Interviewer: A glutamate in one loop of the target meets both CDR1 and CDR3 of this nanobody. The target is the biotin carboxyl carrier protein subunit of acetyl-CoA carboxylase from Actinomycetes, and both chains are numbered sequentially, without an antibody scheme.

Target sequence: MSSTLQAVTSDIPALVQEVMAEKGRRVSEGDILLILEAMKMEIPVFAETDGYVAEVHVGAGDLVREEQTVITLAT

Starting nanobody: EVQLVESGGGVVQPGGSLRLSCVASRIGYRIRTAAWYRQTPGNQRDWLATINKDGRTHYADSVKGRFTVSRDNAKNTVYLQMNSLRPEDTALYYCRDLRNGYWGQGTLVTVSS

Modelled complex:
Amino acid sequence: MSSTLQAVTSDIPALVQEVMAEKGRRVSEGDILLILEAMKMEIPVFAETDGYVAEVHVGAGDLVREEQTVITLAT
Amino acid sequence: EVQLVESGGGVVQPGGSLRLSCVASRIGYRIRTAAWYRQTPGNQRDWLATINKDGRTHYADSVKGRFTVSRDNAKNTVYLQMNSLRPEDTALYYCRDLRNGYWGQGTLVTVSS
């Protein structure tokens, strides 16, 4: 009966380069959820555990703030 | 603590190929999700490629089509096949176990004419 929602956040201000996560899809530990760009570097954001994507809060081209939630996972 | 150990670096001409290997230092430690990074002096480590425990892969745009990450679970080894190497690929290459965050010592790749 228990499902835990986990916020996946950006550690730094960044541009969303690409979003791989899709609402309702299963993810495995280590899957790339999205790729951020900052300081001309690609920064992958990974699923830390198996689960499902509950929400996708951002799209390619969006600017995100430090500690902004970008994905919500149900684990 | 488990250290990942990289090998396979060396000197190669532009257009050449190298295959890097990454193994765990401790018998019985299973590499789950691994990523390759590289670093030039004075810069942060750049992410290149990731392979998860099920074999799914992702690549940075800068290396798509030239680099291939793979794994052999029977040998508990992760590989990075690097093709069409260019001088800008010169760097210290690291593999990292993303679950525990440990870094290896790196293996130097030098691409020069």

What surrounds that glutamate?

Designer: It is E29, in a loop with S28, G30 and D31, near the target's acidic D50 and hydrophobic I32 and F46. Every structure and change in binding here is computed, with none measured.

Interviewer: What happens with T33S in CDR1? The threonine hydrogen-bonds to the backbone of E29 and rests against G30.

Designer: The calculation strongly favors it, and it becomes the parent sequence. Serine hydrogen-bonds to E29 and packs against it, while the binder's K53 gains a backbone hydrogen bond there. Losing a methyl group probably lets the loops settle closer.

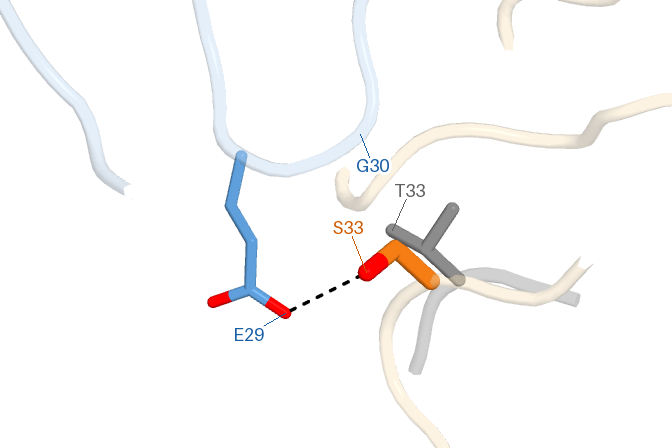
T33S beside target E29 and G30, with the old side chain gray, the new one orange and target residues blue. Here and below, any dashes link polar atoms that lie close in one sampled model; the text counts only contacts that most of the models share.

Interviewer: And T50N/L98F? These residues, in CDR2 and CDR3, both touch the target's F46.

Designer: That candidate is strongly disfavored. N50 touches I32 instead, and F98 spreads over E29, G30, F46, A47 and E48, but S33 and K53 lose their hydrogen bonds to E29. The ring may push the loop away, though either mutation could contribute.

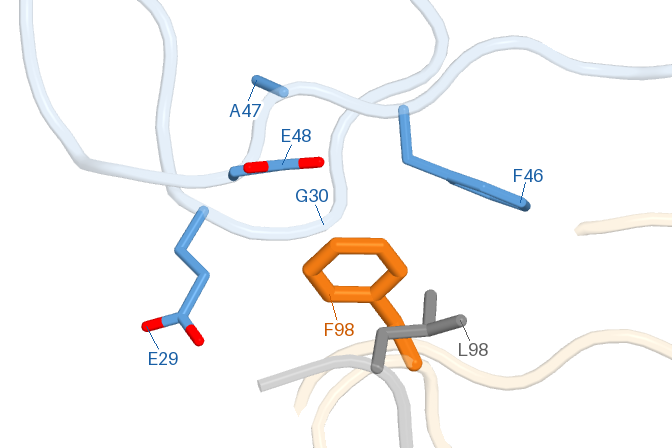
L98F with target E29, G30, F46, A47 and E48.

Interviewer: S33T/K53R restores the threonine and replaces a CDR2 lysine that contacts E29 and forms a salt bridge with D50. How does it fare?

Designer: Far worse in the calculation. T33 touches only G30, and R53 finds no lasting partner. The returning methyl may disturb the fit, so this says little about arginine alone.

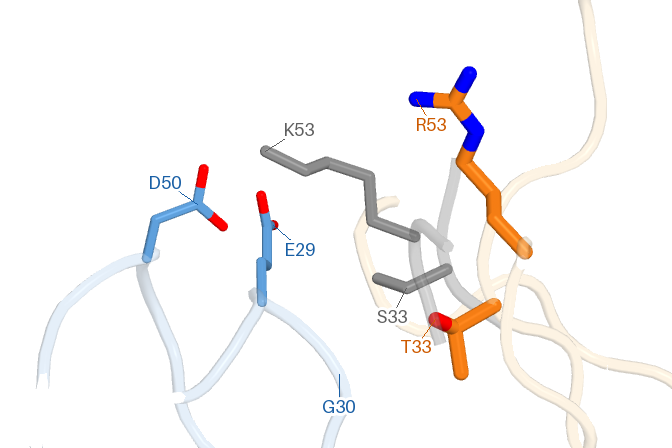
S33T/K53R near target E29, G30 and D50.

Interviewer: S33P/R56N removes the serine's hydrogen bond to E29 and a CDR2 salt bridge to D31. What follows?

Designer: The calculation is about indifferent, so the parent sequence stays. Proline still lies against E29, while N56 makes no persistent contact. The binder's R99 gains a salt bridge to E29, which may offset the losses.

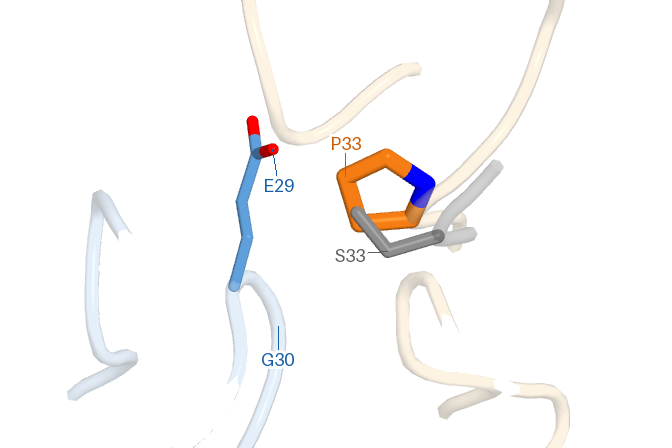
S33P next to target E29 and G30.

Interviewer: What about L98A, shortening the leucine that sits on F46?

Designer: It is heavily disfavored, and no reliable binding arrangement emerges. Alanine is probably too short to cover that aromatic ring.

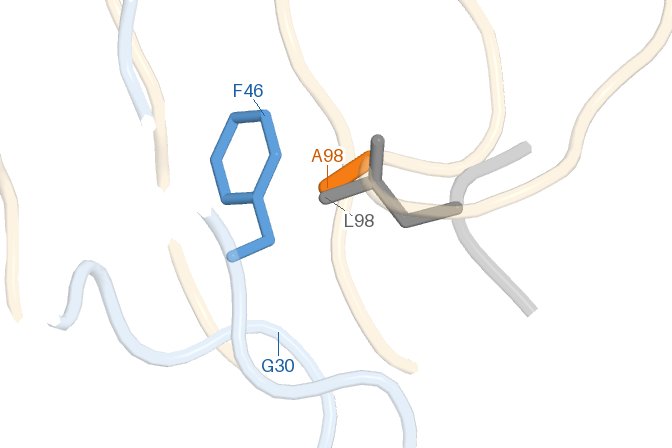
L98A with target G30 and F46.

Interviewer: Take N52S/K53Y in CDR2. The asparagine touches G30 and hydrogen-bonds to D31, and the lysine holds E29 and D50.

Designer: The calculation disfavors the pair by a wide margin and cannot place the nanobody with confidence. Tyrosine cannot form the salt bridge to D50, a plausible cause that this candidate doesn't isolate.

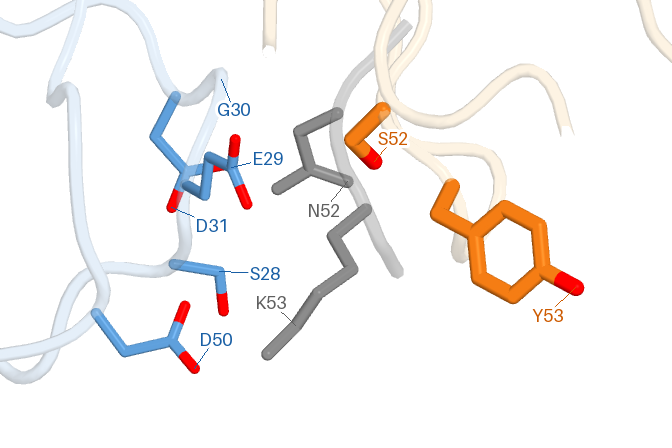
N52S/K53Y among target S28, E29, G30, D31 and D50.

Interviewer: N52R/R99S changes that same asparagine, along with the CDR3 arginine lying against E29. And the result?

Designer: Strongly disfavored, with the binding arrangement uncertain. Arginine might crowd position 52, or serine might leave E29 uncovered.

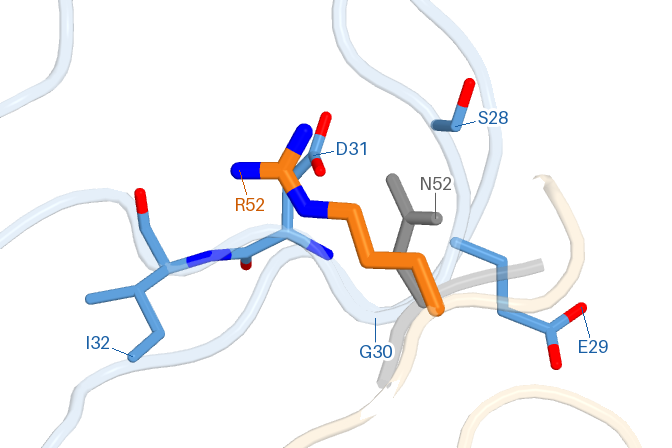
N52R, laid onto the earlier design's pose, with target S28, E29, G30, D31 and I32.

Interviewer: How does L98D do, putting aspartate where leucine meets F46?

Designer: It is sharply disfavored and yields no trustworthy complex. A negative charge presumably suits neither the hydrophobic ring nor the acidic surroundings.

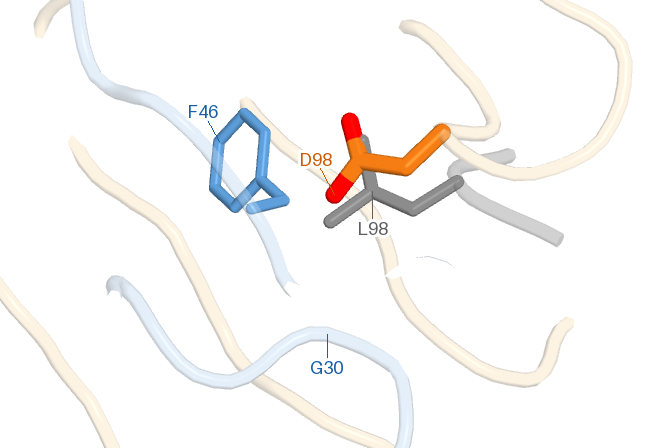
L98D facing target G30 and F46.

Interviewer: And D54N? This CDR2 aspartate hydrogen-bonds to the target's S28.

Designer: The calculation disfavors it, so aspartate stays. Asparagine keeps the hydrogen bond, and the contacts don't explain the loss.

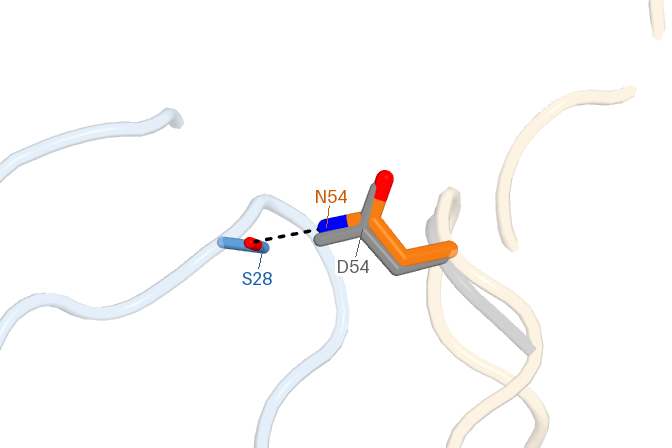
D54N beside target S28.

Interviewer: What of L98I/R99K, at the CDR3 residues touching F46 and E29, respectively?

Designer: This pair is favored, and both mutations join the parent sequence. Isoleucine reaches G30 as well as F46, and lysine stays against E29. Branching nearer the backbone may fill the space better, but this candidate can't divide the credit.

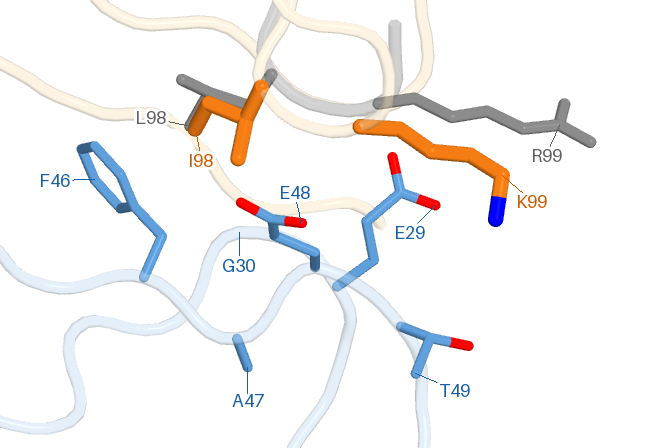
L98I/R99K with target E29, G30, F46, A47, E48 and T49.

Interviewer: Then K99Y swaps that lysine on E29 for an aromatic ring. What happens?

Designer: The calculation strongly disfavors it. Tyrosine still touches E29, so the likely cost is losing a positive charge beside an acidic surface.

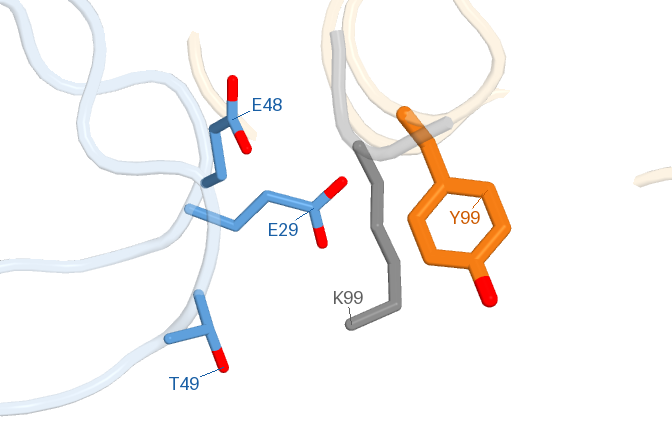
K99Y near target E29, E48 and T49.

Interviewer: What does N52S do alone, at the contact with G30 and D31?

Designer: It comes out about neutral and isn't carried forward. Serine preserves both contacts and the hydrogen bond to D31, so a small polar side chain seems sufficient here. That points toward tyrosine as the trouble in N52S/K53Y, although the parent sequence has since changed.

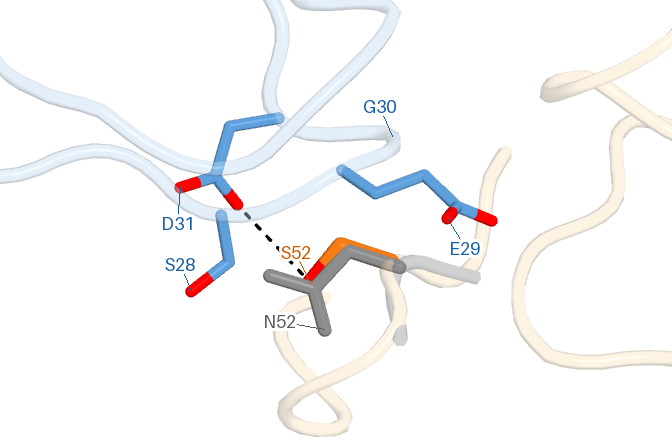
N52S with target S28, E29, G30 and D31.

Interviewer: And I98F, enlarging the side chain on G30 and F46?

Designer: It is disfavored by a large margin. The ring adds contact with E29, and K99 gains a salt bridge there, yet S33 and K53 again lose their hydrogen bonds to it. This time phenylalanine is the only mutation, suggesting that its bulk displaces the loop.

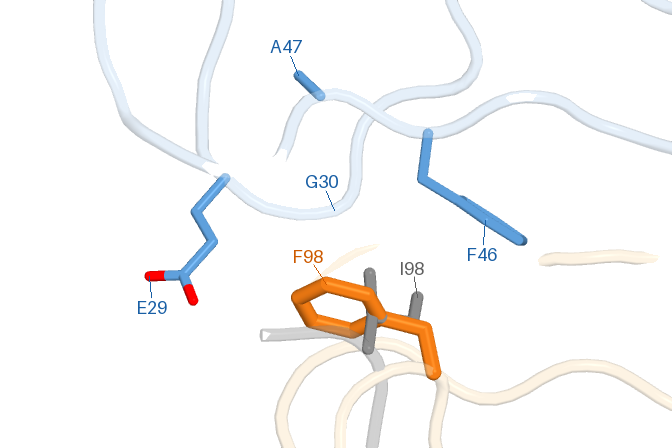
I98F against target E29, G30, F46 and A47.

Interviewer: K53R/H58Y changes the lysine on E29 and D50, plus a CDR2 histidine touching I32. Where does that land?

Designer: The calculation favors it, giving a new parent sequence. With serine at 33, R53 keeps the lysine's interactions and also packs against S28 and D50. Y58 lies along D31 and I32, hydrogen-bonding to D31 and to the backbone of I32. Either mutation, or both, could supply the gain.

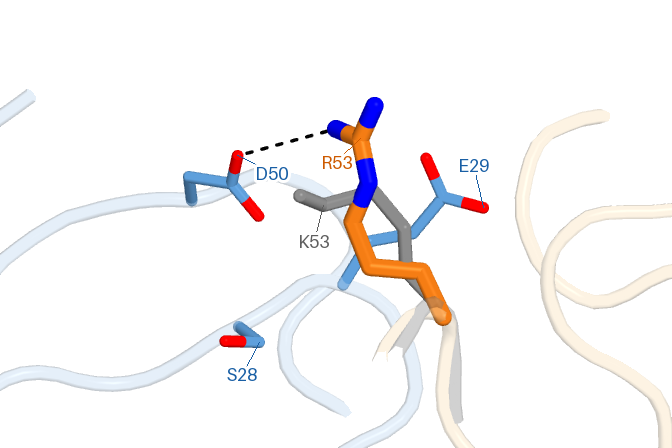
K53R with target S28, E29 and D50.

Interviewer: How about N52S/I98L? The asparagine meets G30 and D31, and the isoleucine meets G30 and F46.

Designer: Together they are strongly disfavored. Serine keeps its contacts, but leucine loses G30. The binder's S33 and R53 also stop packing against E29, and its Q44 leaves the target's M39, hinting at a wider loosening.

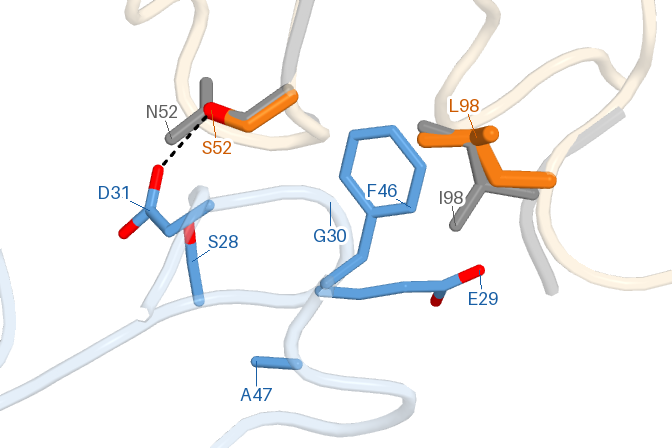
N52S/I98L among target S28, E29, G30, D31, F46 and A47.

Interviewer: And I98L alone, at that same contact with G30 and F46?

Designer: It too is disfavored, though less severely. Leucine touches only F46, and R53 packs less against D50. Isoleucine's extra contact with G30 probably matters, and N52S appears to cost something once leucine is present.

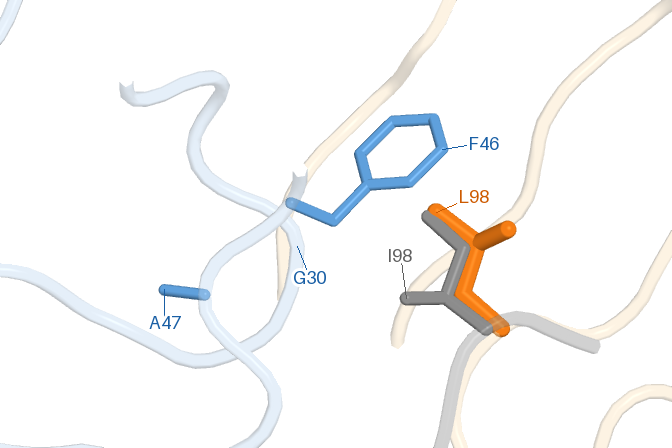
I98L with target G30, F46 and A47.

Interviewer: Which design comes out best overall?

Designer: The one carrying T33S/K53R/H58Y/L98I/R99K, which the calculation strongly favors over the start, with a confidently predicted interface.

Final nanobody: EVQLVESGGGVVQPGGSLRLSCVASRIGYRIRSAAWYRQTPGNQRDWLATINRDGRTYYADSVKGRFTVSRDNAKNTVYLQMNSLRPEDTALYYCRDIKNGYWGQGTLVTVSS

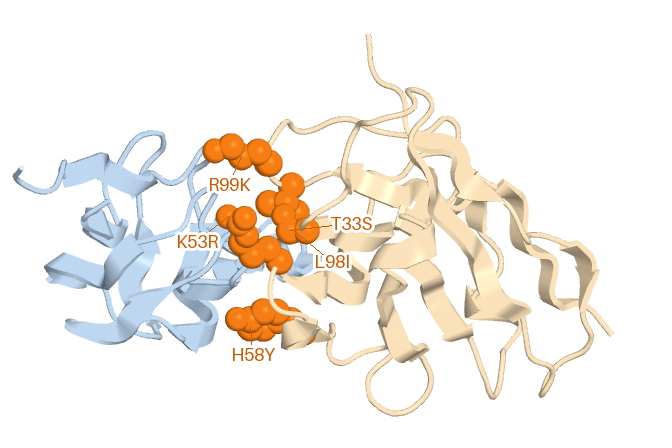
The final complex, with the target pale blue, the binder pale orange and side chains that differ from the start as orange spheres.

Interviewer: So what does this target want from a binder?

Designer: The predictions favor a close fit around its loop from S28 to D31, with a hydrophobic contact on F46. On the binder, that means serine rather than threonine at 33, against E29, and isoleucine at 98, spanning G30 and F46. They favor positive side chains at 53, pairing with D50, and at 99, beside E29. Position 52 suits a small polar residue that hydrogen-bonds to D31, with asparagine the safer choice. Aspartate is preferred at 54, and tyrosine at 58 is favored together with R53.

The calculation disfavors a tiny, acidic or aromatic side chain at 98, and tyrosine at 99. Above all, it warns against added bulk that gains contacts while breaking the hydrogen bonds to E29.